Nanobody substitutions against an ABM domain-containing protein

The target is an ABM domain-containing protein: MAETLEITTLRPAAGRTAKDFVEANADINAYLQRQPGFLWRRIVGTNDGRIIDIVAYDSLPHARAGAAGITGEMADSPVHATIDHDSVDWQITTALQYRM

The starting nanobody, numbered sequentially along its chain: QVQLQESGGGLVQPGGSLRLSCAASGRISSNAPMSWFRQAPGKEREFVAVAVGDDGATFYADSVQGRFTVSRDDAKNTVYLQMNSLKPEDTAVYYCAISKTPYGYGSYKYWGQGTQVTVSA

Folding the sequences together gives this model.
């Protein structure tokens, strides 16, 4: 019932922009569309230049399966070059409240 | 800080089986990807398998698909690699590693010292 949100906060790599990150995600978007339980994705920018990437799944097992494929299948994605990897904070979260 | 220690390597004949273990000390998120890599002499380190959580979310390199199984026991803070139908080309030092993120964004932060697997006729 409640969505499982995978939330990643990051900064673009030196010399790169949030637009570069979004453009480099074409293969990840296609990959996500194929994943069981994928619901939606939002990539947003903060006032201080961070990117927040939110991926929603219908369950924790599906979110974990999505992450496993990102780690393996998508290891060569061009998205990696756009990220300051030392800046990354990644969590799979638990819904404490859901209101529509 | 997380420290990783692999065990279970050894010498085995082609077609044999081995089970590797990687015990972690320190706090690890149950969702953090735990991976196996291997490095053969004169070759670059290559991805073997990953587990995210302990509920069967896994992914395997094509070269080991169907022969190797990765699993986790989060209560013991341990990841396993069951290797069946071993071939000489599986000969390598096997390393476990923990990643900060599944998106392939980061480097693996914590690595074990490795355990040798030798498959020889």
């Amino acid at each position: 019932m409640a969505e499982t949100l995978e939330i990643t906060t990051l900064r673009p790599a030196a010399g790169r922009t949030a637009k570069d990150f979004v453009e480099a995600n074409a293969d990840i978007n296609a990959y996500l569309q194929r994943q069981p339980g994928f619901l939606w994705r939002r990539i947003v920018g903060t006032n201080d230049g961070r990117i927040i990437d939110i991926v929603a799944y219908d369950s924790l097992p599906h979110a974990r399966a999505g992450a496993a494929g990102i780690t393996g299948e998508m290891a060569d994605s061009p998205v990696h070059a756009t990220i300051d990897h030392d800046s990354v904070d990644w969590q799979i979260t638990t819904a404490l409240q859901y209101r529509m | 800080q997380v420290q990783l220690q692999e065990s279970g390597g050894g010498l085995v004949q082609p077609g044999g089986s081995l089970r590797l273990s990687c015990a972690a000390s320190g706090r690890i998120s149950s969702n953090a990807p735990m991976s196996w890599f291997r490095q053969a002499p004169g070759k670059e380190r290559e991805f073997v398998a990953v587990a995210v959580g302990d509920d069967g979310a896994t992914f395997y390199a094509d070269s080991v698909q169907g022969r190797f199984t990765v699993s986790r026991d989060d209560a013991k803070n341990t990841v396993y690699l069951q290797m069946n139908s071993l071939k000489p080309e599986d000969t390598a030092v096997y390393y476990c590693a923990i990643s900060k993120t599944p998106y392939g964004y980061g480097s693996y932060k914590y690595w074990g010292q490795g355990t040798q697997v030798t498959v020889s006729a």

All structures and effects described here come from computation, not from experiment.

If we make Y108E in the nanobody's CDR3, do we lose predicted affinity?

Result: No, it stays about the same. The tyrosine only grazes target T71, and the glutamate finds no lasting partner, so the ring seems to contribute little. The starting design remains the reference, the best design so far, on which each mutant is built and against which it is judged.

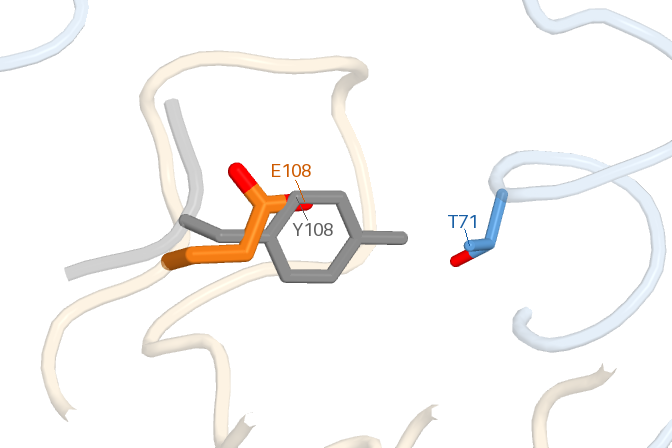
Y108E near target T71, with the old side chain in gray, the new one in orange and the target in blue. Each close-up shows one of several predicted models, with close polar atoms joined by dashes; only those that persist from model to model count as bonds in the text.

What's the binding verdict on Y105R with G106E, both in CDR3?

Result: Favorable, with stronger binding predicted. Neither original residue holds a steady contact, nor does R105, but E106 now rests against target H85. Binder Y103 also reaches target V88, while backbone hydrogen bonds from binder P102 and G104 to target T71 and H80 disappear. The added packing may outweigh those losses, though neither substitution can be credited alone. This mutant becomes the reference.

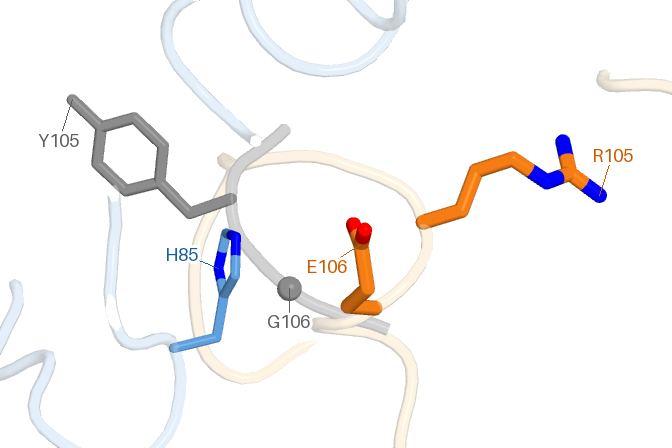
Y105R and G106E with target H85, the old binder superimposed on the new pose.

For binding to the target, is the CDR2 mutant V50I with D55L an upgrade or a downgrade?

Result: A large predicted downgrade. In the reference, V50 sits against A68 and T71 on a target helix, and D55 forms a salt bridge with target R64. The mutant cannot be placed reliably on the target, so its contacts are unknown. Isoleucine may crowd the helix, and leucine cannot pair with a charge, but this mutant does not separate the two effects.

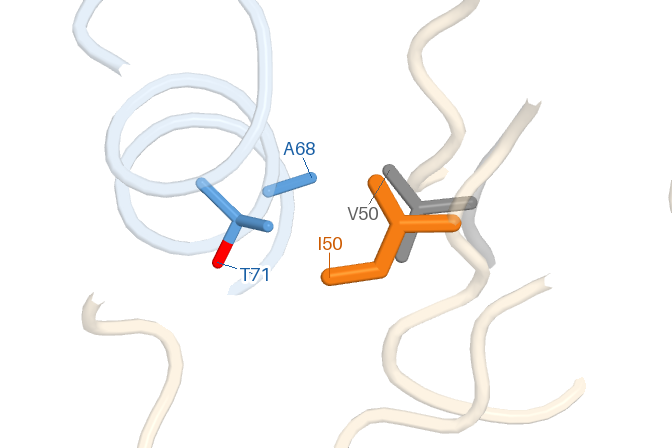
V50I beside target A68 and T71.

Should I expect G53N in CDR2 with G104A in CDR3 to leave binding intact, or change it?

Result: Change it, much for the worse, as the prediction yields no dependable binding arrangement. Binder G53 lightly touches target R64, and G104 brushes target A75 and H80. Glycine fits tight spaces and allows backbone angles that other residues resist, so either substitution might distort its loop.

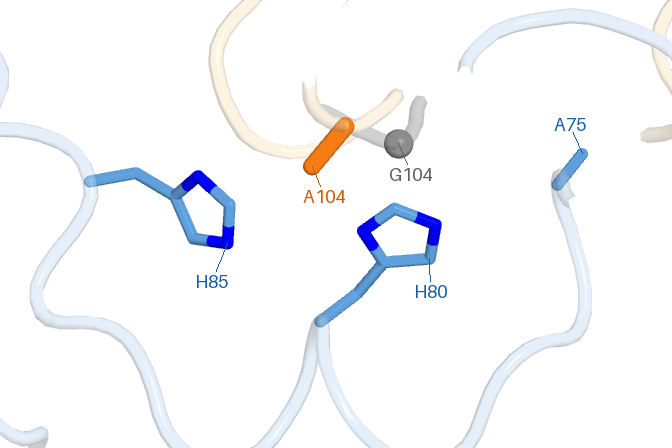
G104A with target A75, H80 and H85.

If we make P102D and Y103H in CDR3, do we lose affinity?

Result: Yes, predicted affinity falls sharply. D102 keeps the proline's contacts with target A67, I70 and W90, but brings a negative charge close to target E6. Y103 hydrogen-bonds to target T8 and nestles among target T8, I70, H80, V88 and W90, whereas histidine packs only against T8 and I83. Charge repulsion and lost hydrophobic contact are both plausible costs.

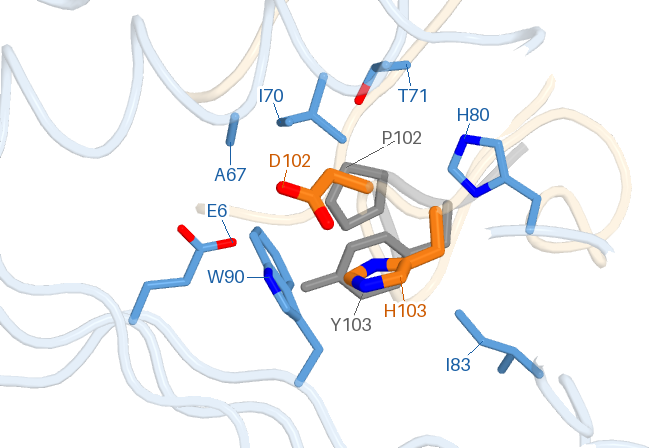
P102D and Y103H among target E6, A67, I70, T71, H80, I83 and W90.

What's the binding verdict on P102V with Y103K, at the same CDR3 positions?

Result: Unfavorable, with much weaker binding predicted. Valine touches the same target residues as proline, though it lacks the ring that restrains the backbone. Lysine forms a salt bridge with target D53, but gives up the hydrogen bond to target T8 and the packing against target I70, H80, V88 and W90. The new charge pair apparently cannot make up for what the two substitutions remove.

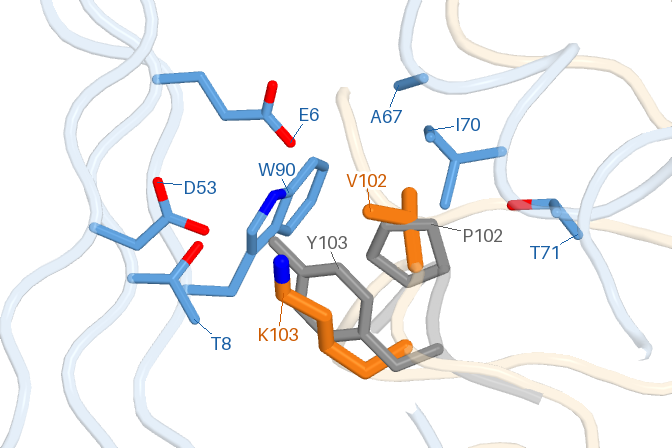
P102V and Y103K among target E6, T8, D53, A67, I70, T71 and W90.

Is N31Q in CDR1 with Y103S in CDR3 an upgrade or a downgrade?

Result: A steep downgrade in predicted binding. Q31 preserves the asparagine's hydrogen bond to target R64 and its packing on target W90 and I92. Serine hydrogen-bonds to target H80 but retains none of the tyrosine's packing. The vacated space is the likelier cause, and a new salt bridge from binder D54 to target R64 does not rescue the mutant.

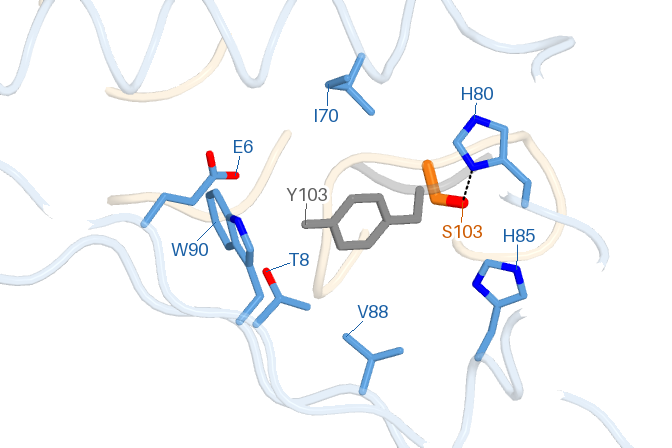
Y103S with target E6, T8, I70, H80, H85, V88 and W90.

Should I expect T101N in CDR3 to leave binding intact, or change it?

Result: Change it, for the better, according to the prediction. Asparagine lies against V88 and W90 on a target strand, just as threonine does, and neighboring binder P102 gains contact with target T71. Replacing a side chain that branches close to the backbone may let the loop settle more snugly. T101N is carried into the new reference.

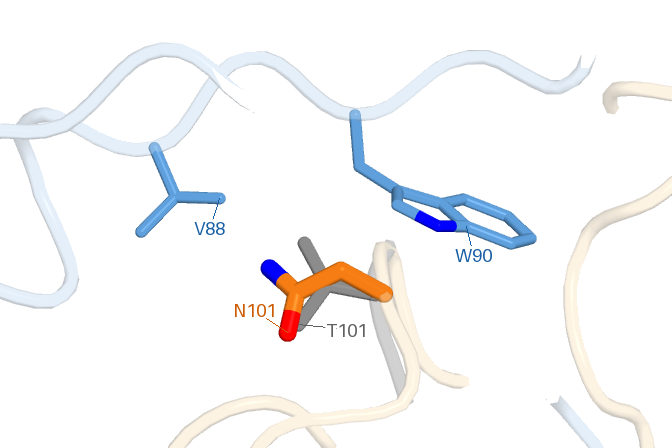
T101N against target V88 and W90.

If we make T58F in CDR2 and Y103T in CDR3, do we lose affinity?

Result: Yes, a great deal of it in the model. Position 58 only skims target A68 with either side chain. T103 hydrogen-bonds to target H85 but loses all of the tyrosine's packing, and binder P102 and E106 slip away from target T71 and H85. As with serine, a small polar residue seems a poor filler for this largely hydrophobic site.

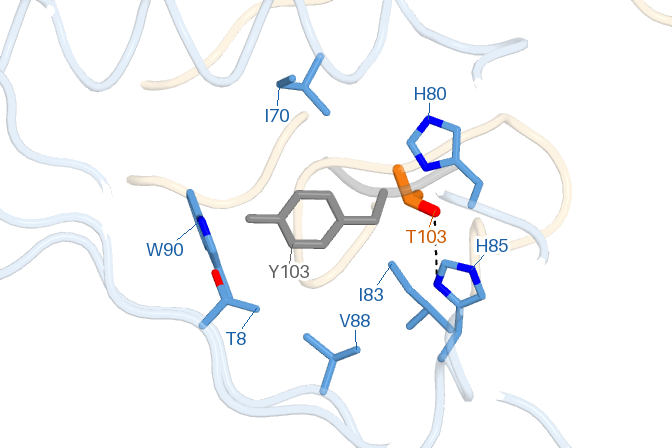
Y103T with target T8, I70, H80, I83, H85, V88 and W90.

What's the binding verdict on G104I in CDR3?

Result: Unfavorable, with far weaker binding expected. Where glycine just brushes target A75 and H80, isoleucine presses against target H85. Backbone hydrogen bonds appear nearby, but binder P102, Y103 and E106 lose their packing on target T71, V88 and H85, respectively. The bulky side chain appears to push the loop out of its preferred fit.

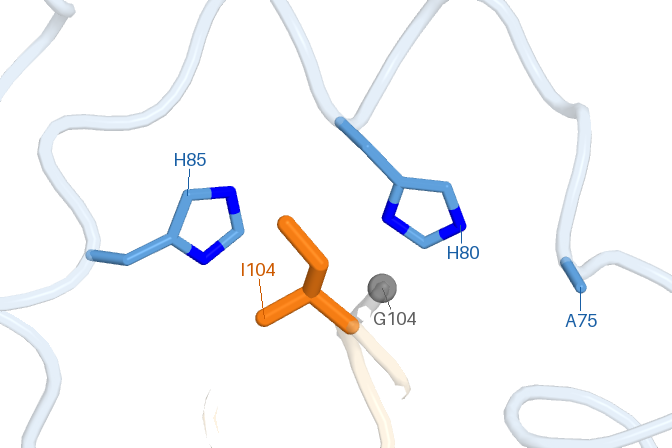
G104I with target A75, H80 and H85.

Is the CDR3 mutant K100H with G104A an upgrade or a downgrade?

Result: A downgrade in predicted binding. Position 100 makes only glancing contact with target W90 before and after. A104 leans on target H80, binder P102 trades its packing on target T71 for a backbone hydrogen bond, and Y103 loses its backbone hydrogen bond to target H85. Even a methyl group at 104 may disturb the loop, although K100H could share the blame.

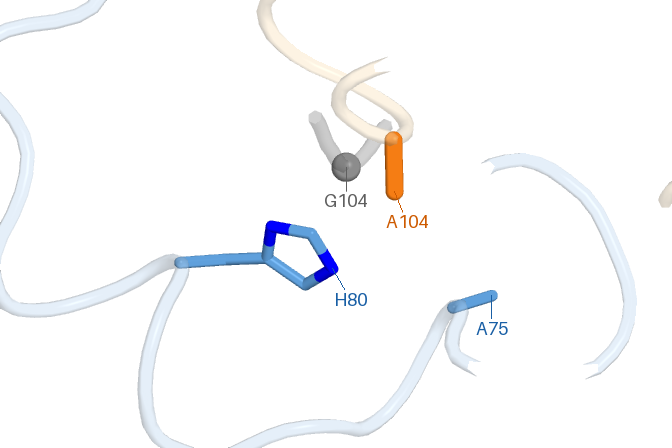
G104A beside target A75 and H80.

Should I expect N101V with P102Y in CDR3 to leave binding intact, or change it?

Result: Change it, with a large predicted loss. V101 keeps target V88 but loses W90, and Y102 keeps target I70 and W90 but loses A67 and T71. Binder Y103 now hydrogen-bonds to target D53 instead of T8 and leaves target V88. The pair seems to rearrange the loop tip, perhaps because tyrosine cannot fit where compact proline sits.

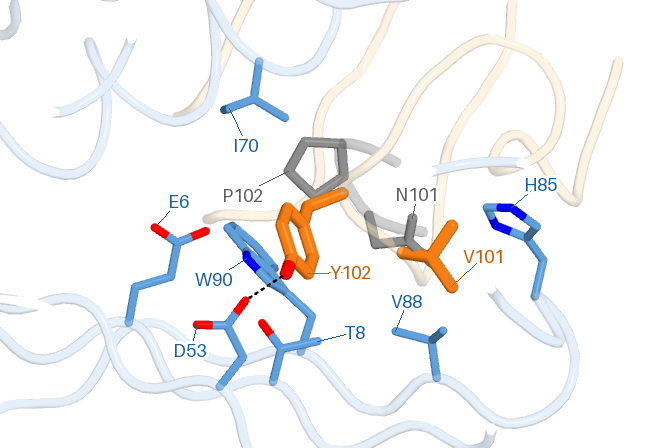
N101V and P102Y among target E6, T8, D53, I70, H85, V88 and W90.

If we make V50F in CDR2, do we lose affinity?

Result: Yes, predicted affinity drops steeply, and no trustworthy complex emerges. Valine fits against target A68 and T71, where there is probably no room for an aromatic ring. This single substitution also makes crowding by isoleucine a credible explanation for the earlier V50I with D55L mutant.

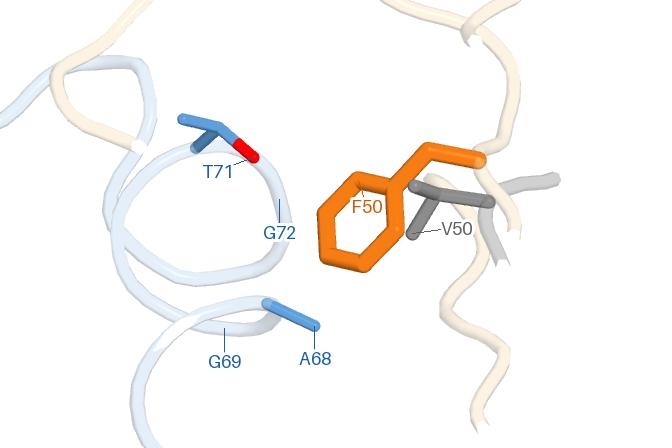
V50F with target A68, G69, T71 and G72.

What's the binding verdict on D55Q in CDR2 with Y103L in CDR3?

Result: Indifferent, with no real change predicted. Q55 gives up the salt bridge to target R64. Leucine loses the hydrogen bond to target T8, but packs against target I83 and V88 and keeps the backbone hydrogen bond to target H85. This suggests that hydrophobic bulk at 103 matters more than the tyrosine's hydroxyl, and that the salt bridge is dispensable. The reference is unchanged.

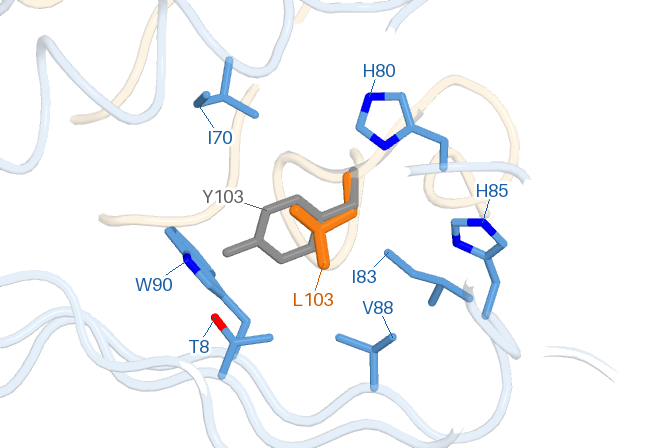
Y103L with target T8, I70, H80, I83, H85, V88 and W90.

Is the CDR3 mutant S99A with S107A an upgrade or a downgrade?

Result: A predicted upgrade. Neither position touches the target steadily, as serine or as alanine, and binder Y103 even loses its backbone hydrogen bond to target H85. The contacts do not explain the gain, though an effect on loop shape is possible. Both alanines enter the reference.

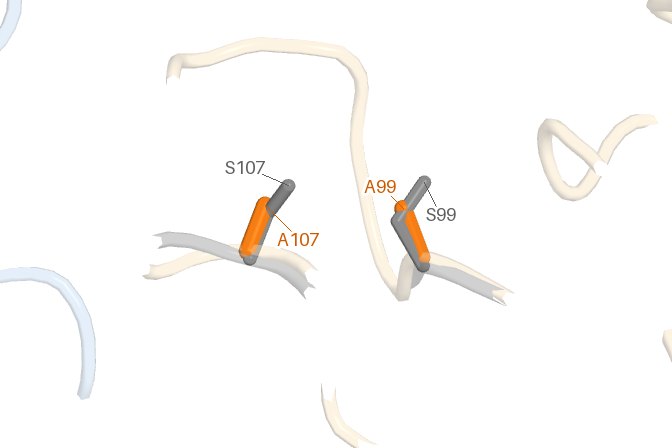
S99A and S107A, with no target residue close enough to be drawn.

Should I expect G53I with F59L in CDR2 to leave binding intact, or change it?

Result: Change it, greatly for the worse, with no convincing placement predicted. In the reference, F59 covers target A68, G69, G72 and E73, a helical patch whose small residues suit a flat ring. Leucine may cover it less well, and isoleucine may strain the loop where binder G53 grazes target R64. Either could be responsible.

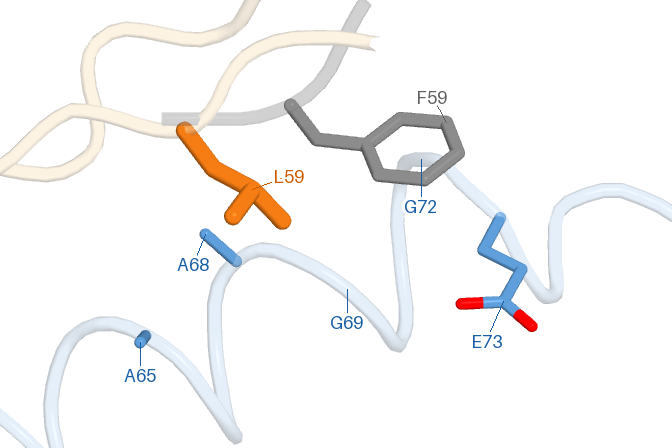
F59L with target A65, A68, G69, G72 and E73.

If we make A32S in CDR1, do we lose affinity?

Result: No, predicted affinity is essentially kept. Both small side chains make only faint contact with target W90, so the added hydroxyl seems to matter little. The reference retains alanine.

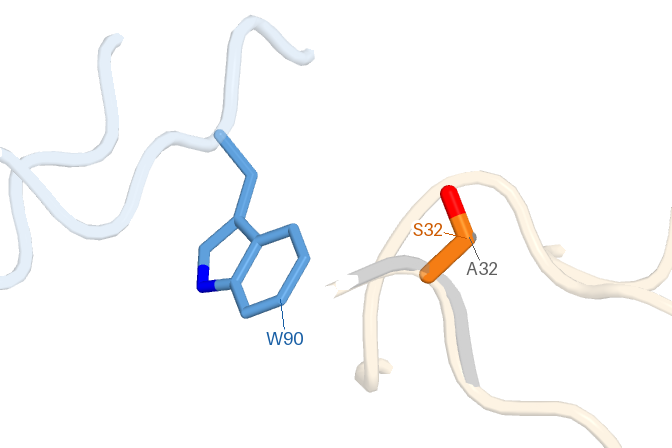
A32S near target W90.

What's the binding verdict on P33R in CDR1?

Result: Unfavorable, with much weaker binding predicted and no reliable complex to inspect. Proline rests against the ring of target W90. A long, charged arginine probably cannot fit that space, and it also removes proline's restraint on the loop.

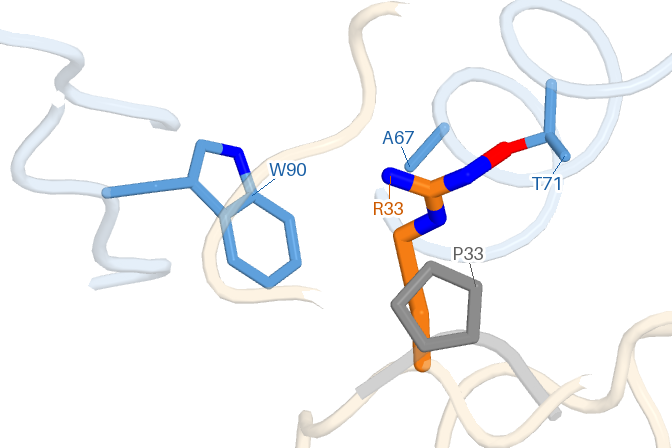
P33R with target A67, T71 and W90.

Is D55K in CDR2 an upgrade or a downgrade?

Result: Neither, just a sideways move in predicted binding. The salt bridge to target R64 disappears and lysine makes no lasting contact, while binder S30 picks up a hydrogen bond to that arginine. Tolerance of a reversed charge supports the idea that this salt bridge adds little. The reference keeps D55.

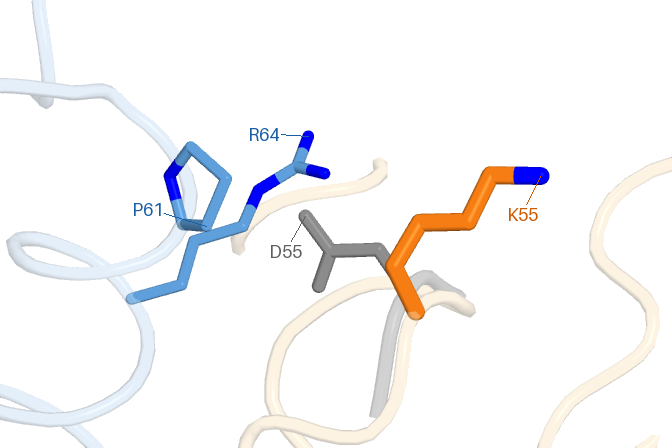
D55K with target P61 and R64.

The best design overall carries S99A, T101N, Y105R, G106E and S107A, all in CDR3. It is predicted to bind far better than the starting nanobody, with a confidently modelled interface.

Its sequence is: QVQLQESGGGLVQPGGSLRLSCAASGRISSNAPMSWFRQAPGKEREFVAVAVGDDGATFYADSVQGRFTVSRDDAKNTVYLQMNSLKPEDTAVYYCAIAKNPYGREAYKYWGQGTQVTVSA

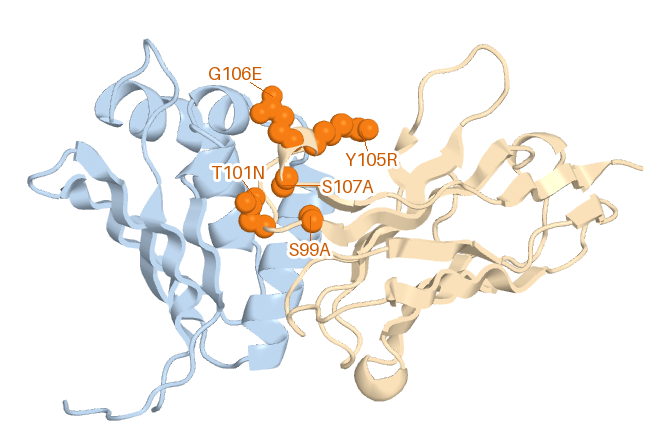
The final complex, with the target in pale blue, the binder in pale orange and the side chains that differ from the start as orange spheres.

The predictions favor a binder that fits closely over the target helix from R64 to E73 and the strand bearing V88 and W90. On the helix, binder V50, V52, A57 and F59, with framework F47, supply nonpolar packing. Position 50 appears to need a compact side chain, while the case for a ring at 59 rests on a double mutant. Around target W90, the favored residues are binder N31, P33, N101 and P102, with N31 also hydrogen-bonding to target R64.

At binder position 103, the predictions favor a large hydrophobic side chain: tyrosine is retained and leucine appears tolerated. They also favor glycine at 104, the pair of R105 and E106, with the glutamate against target H85, and alanines together at 99 and 107. Positions 32, 55 and 108 accept the substitutions tried with little predicted effect.

The changes to avoid are extra bulk at 33, 50 or 104 and, judging from double mutants, replacing G53 or P102, placing a negative charge near target E6, or putting a small polar or charged residue at 103. In these models, a new hydrogen bond or salt bridge seldom makes up for a lost hydrophobic fit.